Engineer: The target is a CGGC domain-containing protein from Desulfatibacillum: MEKIGIIRCEKNETTCPLVGCIKPIAGKAQAYKDYEDPQLMGVFTCRCPGDNVVELAGIMKKKGIEFIHFPTCLFSTKTEDGWASEPGGFCGKLPELMKAVHEATGLPVVAGTGHLPKGHIVEVVK

The starting minibinder is: SSSNDDALERVFAFAYRSFPEFRRVADDFARREGVPVGPDFNPARAFTREQLDRFLDEWDDYLIAAQ

A model of the two together, with the target as the first chain:
């Protein structure tokens, strides 16, 4: 059983309930396809530009979270041709945030949840 | 698999009850599909898998336009 946490962005906190991020956990799909039995342990909010993300990461580790995911919408968007990494998502600091979270916890940090662009190779900071 | 179905229903119940625009898009989709919207309405339960996929595609379009 893999214990998963999600760090979502505050920018869409009032509009997006994360159904696209959470639904594929149930199906072991998208960014979760290689897990044996993924279990969502919590959802945490990055307060832009992310000054709180290291503190969140520490809390997540204490709660026994083993894998930390950032949503796909931070680096990709939906186009007429489907989900795509270009022109990008709405987080311009994602690599920095992922690195900070990994350095603070030693945990694998995964760029992605649902809606991965076709052919996308999931980035993991490990 | 039934525990995964329960978790899915819970996130959709949360979304429907707590996110007004999600509720509005879901209600409009249900109306167009002829799916009743009653007190216990839950998109994960009320929609067929094919309907749920199309609903979520419309919801994703709404989210992108709103960001």
């Amino acid at each position: 059983m893999e214990k998963i946490g999600i760090i979502r962005c505050e920018k869409n906190e009032t509009t997006c309930p994360l159904v696209g991020c959470i639904k594929p956990i149930a199906g072991k799909a998208q960014a979760y396809k290689d897990y044996e039995d993924p279990q969502l342990m919590g959802v945490f909010t990055c307060r832009c530009p992310g000054d709180n993300v290291v503190e969140l990461a520490g809390i997540m580790k204490k709660k026994g979270i083993e894998f930390i995911h950032f949503p796909t919408c931070l680096f990709s968007t939906k186009t007429e041709d489907g989900w795509a990494s270009e022109p990008g998502g709405f987080c311009g600091k994602l690599p920095e945030l992922m690195k900070a979270v990994h350095e603070a916890t030693g945990l694998p940090v995964v760029a992605g949840t649902g809606h991965l662009p076709k052919g996308h190779i999931v980035e993991v900071v490990k | 698999s039934s525990s995964n179905d329960d978790a899915l229903e819970r996130v959709f119940a949360f979304a429907y009850r707590s996110f007004p625009e999600f509720r509005r898009v879901a209600d409009d989709f249900a109306r167009r599909e002829g799916v009743p919207v009653g007190p216990d309405f839950n998109p994960a339960r009320a929609f067929t898998r094919e309907q749920l996929d199309r609903f979520l595609d419309e919801w994703d379009d709404y989210l992108i336009a709103a960001q």

Analyst: All structures and binding changes here are computed, and none is confirmed by measurement.

Engineer: True or false: with p.Leu52Met, p.Leu56Tyr and p.Leu63Asn, the binder is predicted to bind less well than the starting design.

Analyst: True, far less well. In the binder's third helix, Leu52 and Leu56 rest against target Lys23, and Leu63 against target Thr15 and Cys16. The variant has no reliable placement, perhaps because that greasy packing is disrupted. The starting design remains the incumbent.

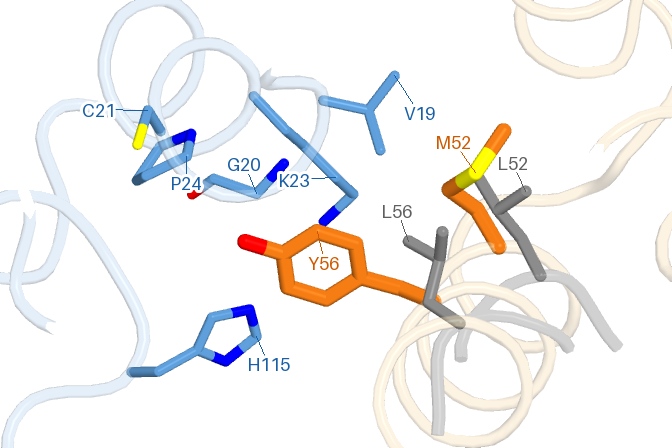
p.Leu56Tyr and p.Leu52Met near target Val19, Lys23 and His115, with old side chains gray, new ones orange and target residues blue. The close-ups each come from a single predicted structure, whose polar contacts are dashed; the text counts only contacts that most of the models share.

Engineer: Sort p.Leu52Tyr, p.Asp57Trp, p.Asp60Glu and p.Gln67Ala by prediction: stronger binder, weaker binder or no change.

Analyst: Much weaker. The incumbent's Asp57 forms a salt bridge and backbone hydrogen bond with target Lys78, while its Asp60 touches target Trp83 and hydrogen-bonds to His115. Tryptophan cannot supply that charge, and glutamate may overreach, but the variant's position is too uncertain to tell.

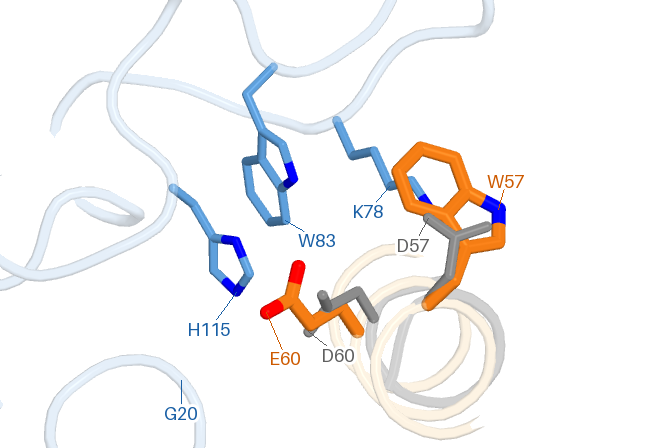
p.Asp60Glu and p.Asp57Trp, overlaid on the earlier pose, near target Lys78, Trp83 and His115.

Engineer: True or false: p.Asp61Asn makes a weaker binder in the prediction.

Analyst: True, it weakens. Neutral asparagine trades the binder's salt bridge to target Lys78 for a hydrogen bond, and binder Asp57 loses its bond to that lysine's backbone. Charge seems to matter here.

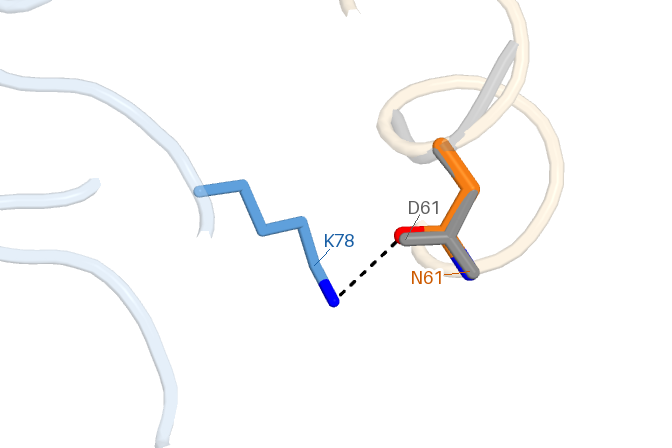
p.Asp61Asn beside target Lys78.

Engineer: True or false: the variant with p.Asn4Asp, p.Val11Ala, p.Glu21Asp and p.Gln67Met is expected to outperform the incumbent.

Analyst: True, and it becomes the incumbent. The binder's terminal Met67 lies against target Phe90, which glutamine only grazed, and sulfur suits aromatic rings. In the first helix, binder Ala11 keeps target Ile22 but loses Val19, and binder Asp4 keeps target Ala26 while nearing the like-charged Asp37. Binder position 21 stays off the interface. Methionine plausibly helps, but no edit is isolated.

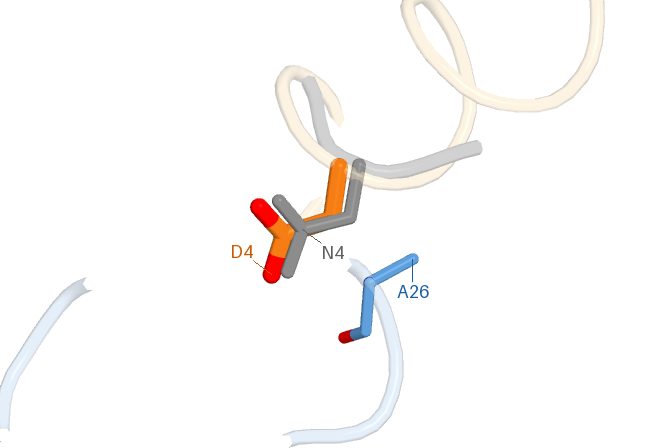
p.Asn4Asp beside target Ala26.

Engineer: Do p.Asp4Thr, p.Ala11Gly and p.Phe22Leu give better predicted affinity than the incumbent has?

Analyst: No, far poorer, with no dependable bound structure. Binder Phe22, in the second helix, covers target Pro17 and Val19. Leucine offers less surface, and glycine may loosen the first helix while giving up target Ile22.

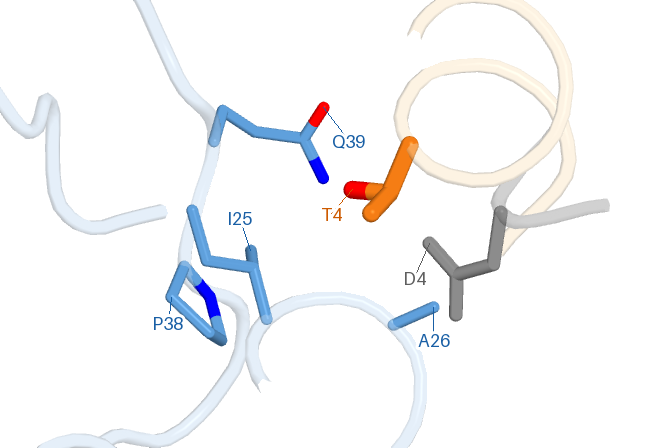
p.Asp4Thr near target Ile25, Ala26, Pro38 and Gln39.

Engineer: Does p.Phe12Tyr weaken or strengthen modelled binding?

Analyst: It weakens it sharply. Either ring, in the binder's first helix, touches target Val19, so the contacts don't explain the drop. The added hydroxyl may be costly to bury.

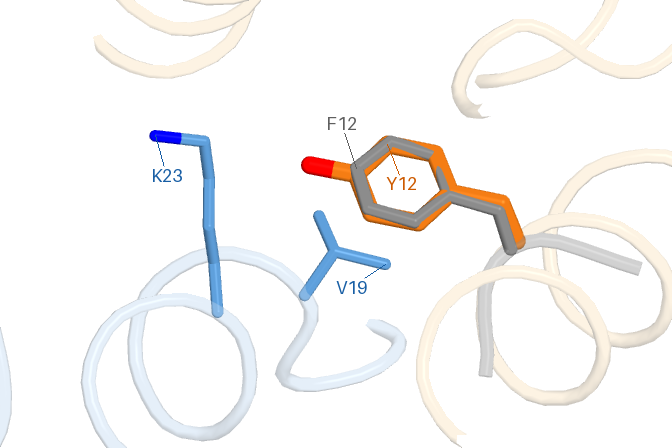
p.Phe12Tyr near target Val19 and Lys23.

Engineer: True or false: with p.Trp59Tyr, the binder is predicted to bind less well than the incumbent.

Analyst: False; it binds better, and the edit stays. In the binder's third helix, tryptophan lay against target Pro17. Tyrosine instead hydrogen-bonds to the backbone of target Thr15, and binder Tyr62 now meets that threonine too. This hydroxyl has a partner, which probably helps.

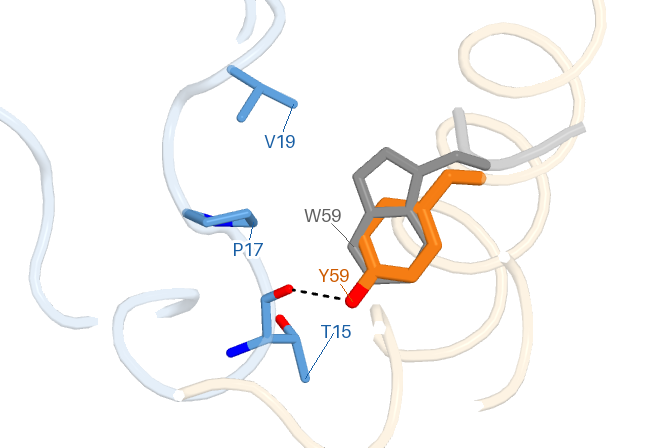
p.Trp59Tyr near target Thr15, Pro17 and Val19.

Engineer: Which predicted bin takes p.Ser18Ala: stronger, weaker or no change?

Analyst: Essentially no change, so serine stays. Neither side chain, at the end of the binder's first helix, makes lasting contact with the target.

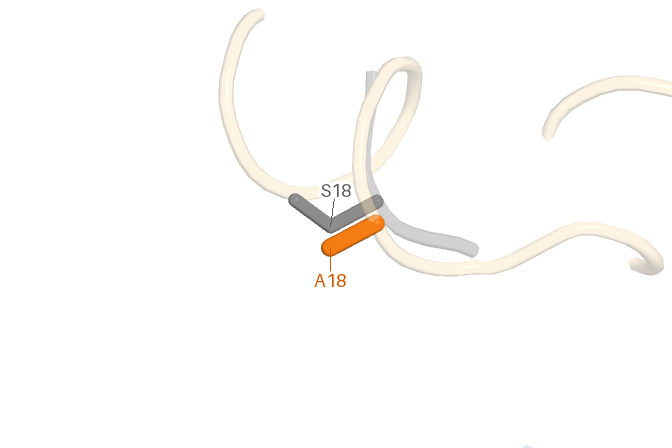
p.Ser18Ala, with no target residue close enough to draw.

Engineer: True or false: p.Asp4Tyr, p.Phe19Tyr, p.Leu56Phe and p.Leu63Phe weaken predicted binding.

Analyst: True, severely. The binder's loop residue Phe19 spans target Thr14 through Pro17, with binder Leu63 also on Thr15 and Cys16. Every replacement is larger, so crowding is possible, but no trustworthy arrangement emerges to show it.

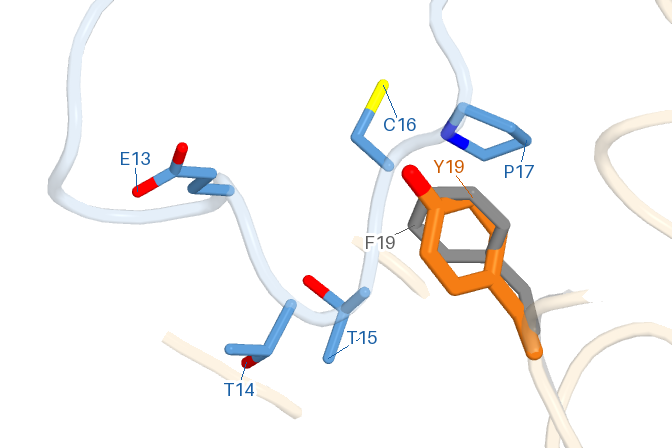
p.Phe19Tyr, overlaid on the earlier pose, beside target Glu13 through Pro17.

Engineer: True or false: the p.Arg49Gln variant would outperform the incumbent in the model.

Analyst: False, they roughly tie, and arginine stays. In the binder's third helix, it has no persistent target partner, and glutamine only brushes target Lys23.

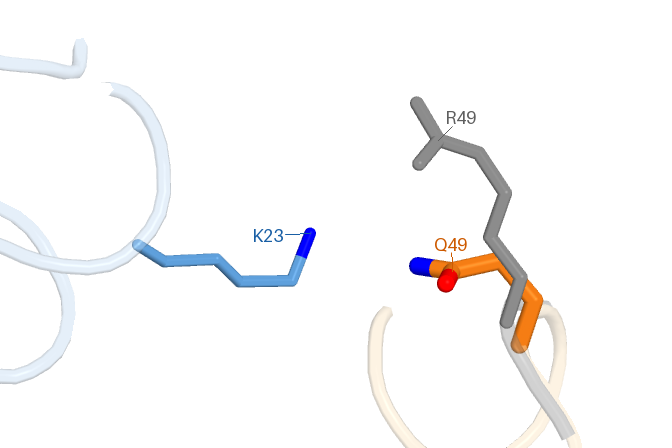
p.Arg49Gln near target Lys23.

Engineer: Do p.Ser18Gly, p.Phe19Asp, p.Leu52Lys and p.Met67Gln improve computed affinity?

Analyst: No, it is far poorer, and the binder's placement is unresolved. Aspartate removes the binder's ring from the target's Thr14 to Pro17 loop, lysine puts positive charge where leucine met target Lys23, and glutamine replaces the methionine on target Phe90. Any could contribute.

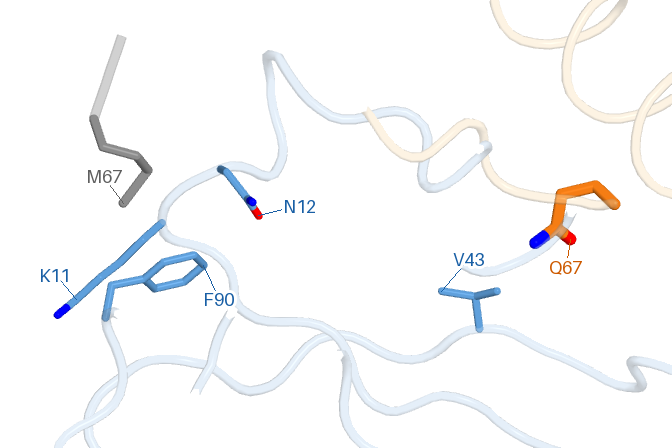
p.Met67Gln, overlaid on the earlier pose, near target Lys11, Asn12, Val43 and Phe90.

Engineer: Do p.Ala11Val, p.Tyr59Trp and p.Asp61Glu weaken or strengthen predicted binding?

Analyst: They weaken it greatly. Binder Val11 still meets target Ile22, and binder Glu61 keeps the salt bridge to target Lys78. Binder Trp59 returns to target Pro17, while the Thr15 hydrogen bond and binder Tyr62's contact vanish. That undoes an earlier gain, though it may not explain the whole drop.

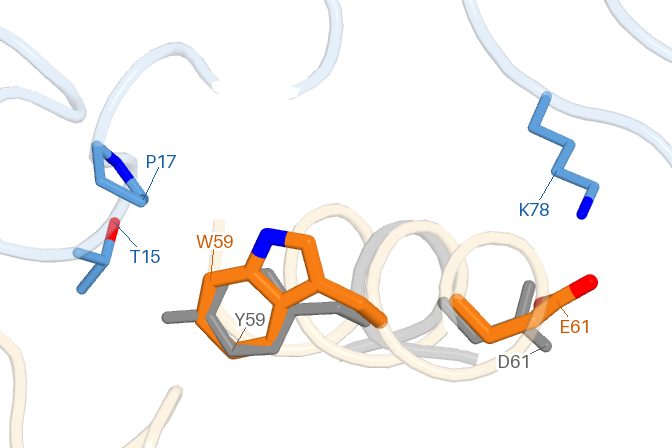
p.Tyr59Trp and p.Asp61Glu near target Thr15, Pro17 and Lys78.

Engineer: True or false: with p.Asp61Arg, predicted binding falls below the incumbent's.

Analyst: True, it falls. The salt bridge gives way to like charges facing each other at target Lys78. Arginine hydrogen-bonds to target Thr79's backbone and binder Ile64 gains target Trp83, but binder Asp60 loses its bond to target His115 and binder Tyr62 leaves target Thr15. Again, an acid seems preferred.

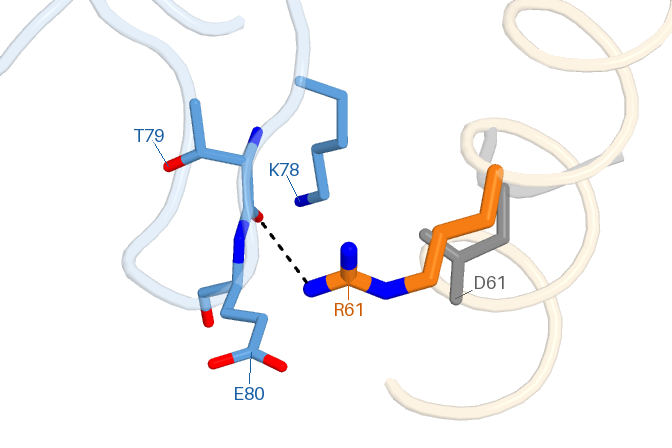
p.Asp61Arg near target Lys78, Thr79 and Glu80.

Engineer: Sort p.Asp6Ala, p.Arg49Asp and p.Tyr62Phe by prediction: stronger, weaker or no change.

Analyst: Stronger, making a new incumbent. Binder Phe62 touches target Thr15 as tyrosine did, and binder positions 6 and 49 have no stable target contact before or after. The contacts leave the gain unexplained. Alanine might steady the first helix, or aspartate might suit the charge of target Lys23.

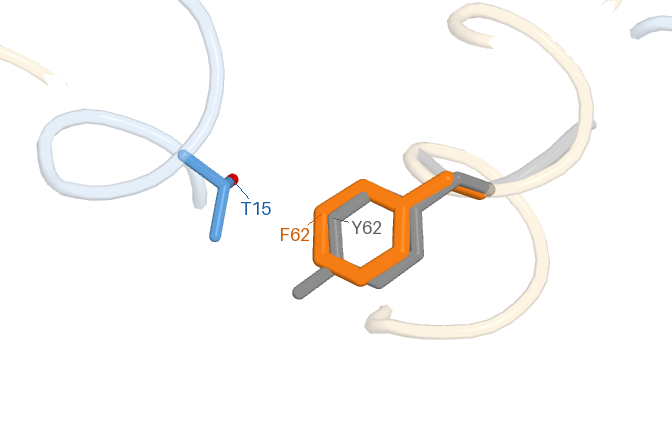
p.Tyr62Phe beside target Thr15.

Engineer: True or false: p.Phe12Glu, p.Phe19Val, p.Leu56Tyr and p.Asp57Pro make a weaker modelled binder.

Analyst: True, much weaker, with no convincing docked position. The binder loses its rings on target Val19 and the Thr14 to Pro17 loop. Proline removes an acid from target Lys78 and may kink the binder's third helix.

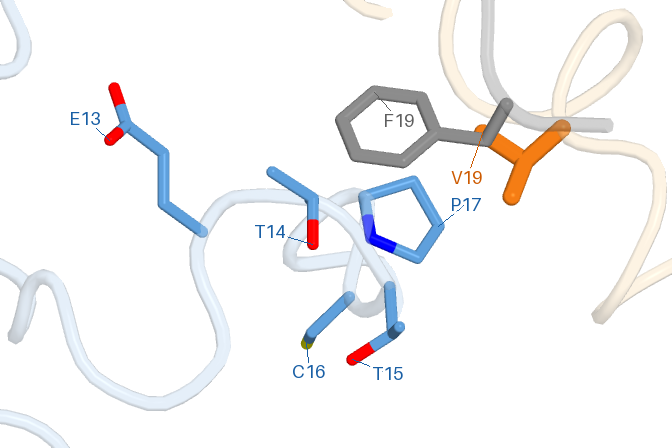
p.Phe19Val beside target Glu13 through Pro17.

Engineer: True or false: the variant with p.Phe12Leu, p.Ala15Leu and p.Phe62Trp is predicted to beat the incumbent.

Analyst: False, it falls far short and finds no clear binding mode. The incumbent's small Ala15 sits against target Pro17, where leucine may not fit. The rings on target Val19 and Thr15 change too, so staying hydrophobic appears insufficient without the matching shape.

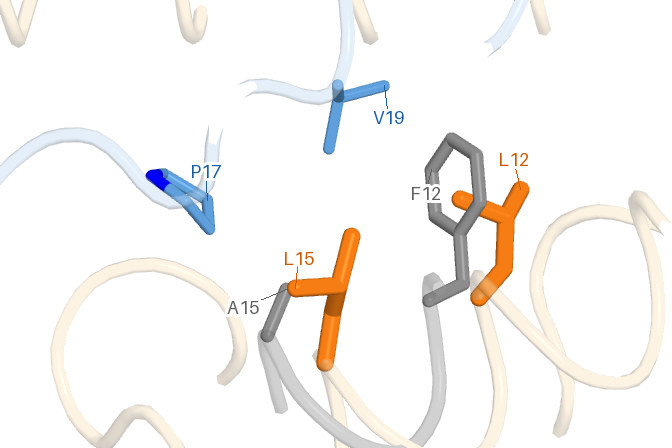
p.Ala15Leu and p.Phe12Leu near target Pro17 and Val19.

Engineer: Do p.Asp4Gln, p.Leu8Gly, p.Phe12His and p.Leu56Gln give better expected affinity?

Analyst: No, far poorer, and the complex is ill defined. Binder Leu8 and Leu56 both lean on target Lys23, whose long carbon chain suits greasy neighbors. Stripping those away while making the ring on target Val19 more polar probably erodes the hydrophobic patch.

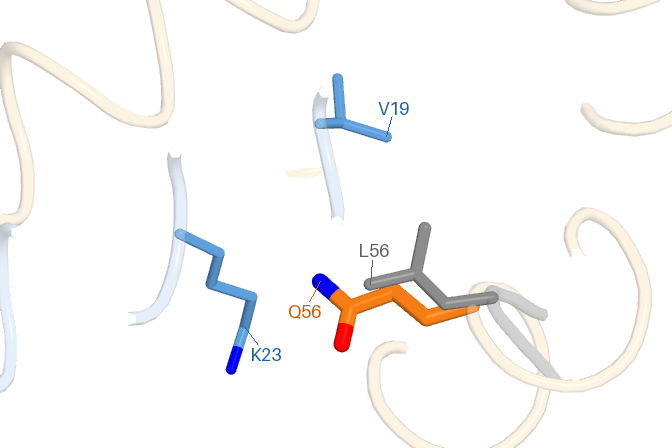
p.Leu56Gln, overlaid on the earlier pose, near target Val19 and Lys23.

Engineer: Do p.Ala11Glu, p.Ala15Lys, p.Asp57Thr and p.Tyr59Met weaken or strengthen computed binding?

Analyst: They weaken it heavily, leaving no credible fit. Long charged side chains replace the binder's alanines against nonpolar target Ile22 and Pro17. Threonine cannot form the salt bridge to target Lys78, and methionine lacks the hydroxyl that reached target Thr15. Their separate costs are unknown.

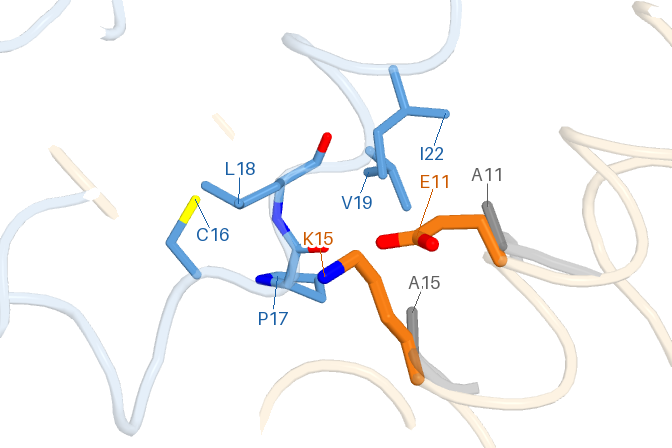
p.Ala15Lys and p.Ala11Glu, overlaid on the earlier pose, near target Pro17, Val19 and Ile22.

Engineer: Which design comes out best overall?

Analyst: The one carrying p.Asn4Asp, p.Asp6Ala, p.Val11Ala, p.Glu21Asp, p.Arg49Asp, p.Trp59Tyr, p.Tyr62Phe and p.Gln67Met. It is predicted to bind far better than the start, with a confidently modelled interface: SSSDDAALERAFAFAYRSFPDFRRVADDFARREGVPVGPDFNPARAFTDEQLDRFLDEYDDFLIAAM

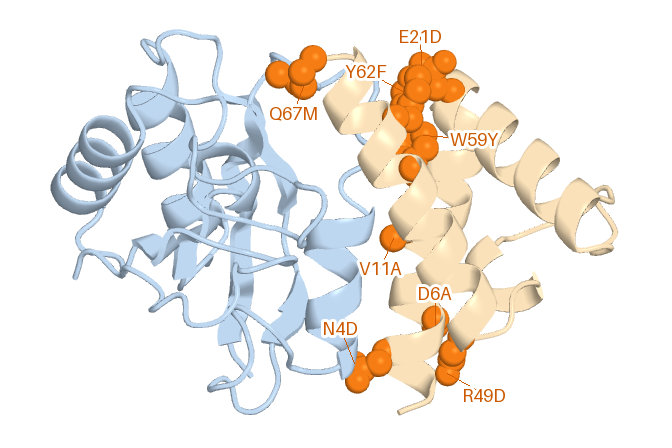
The final complex, with the target pale blue, the binder pale orange and side chains that differ from the start as orange spheres.

Engineer: What does this target want from a binder?

Analyst: The predictions favor close nonpolar packing with well-placed polar partners. The binder's Phe12, Phe19 and Phe22 cover the target from Thr14 to Pro17 and at Val19, while its small Ala11 and Ala15 meet target Ile22 and Pro17. Binder leucines 8, 52 and 56 surround target Lys23, which also pairs with binder Asp53. Binder Phe62 and Leu63 meet target Thr15, and binder Met67 reaches target Phe90.

They also favor binder Asp57 and Asp61 at target Lys78, binder Asp60 at target His115, and binder Tyr59 bonding to target Thr15's backbone. Single edits argue against tyrosine at binder position 12, tryptophan at 59, and asparagine or arginine at 61. Combined edits suggest, less firmly, avoiding charge, glycine or extra bulk in the nonpolar patch.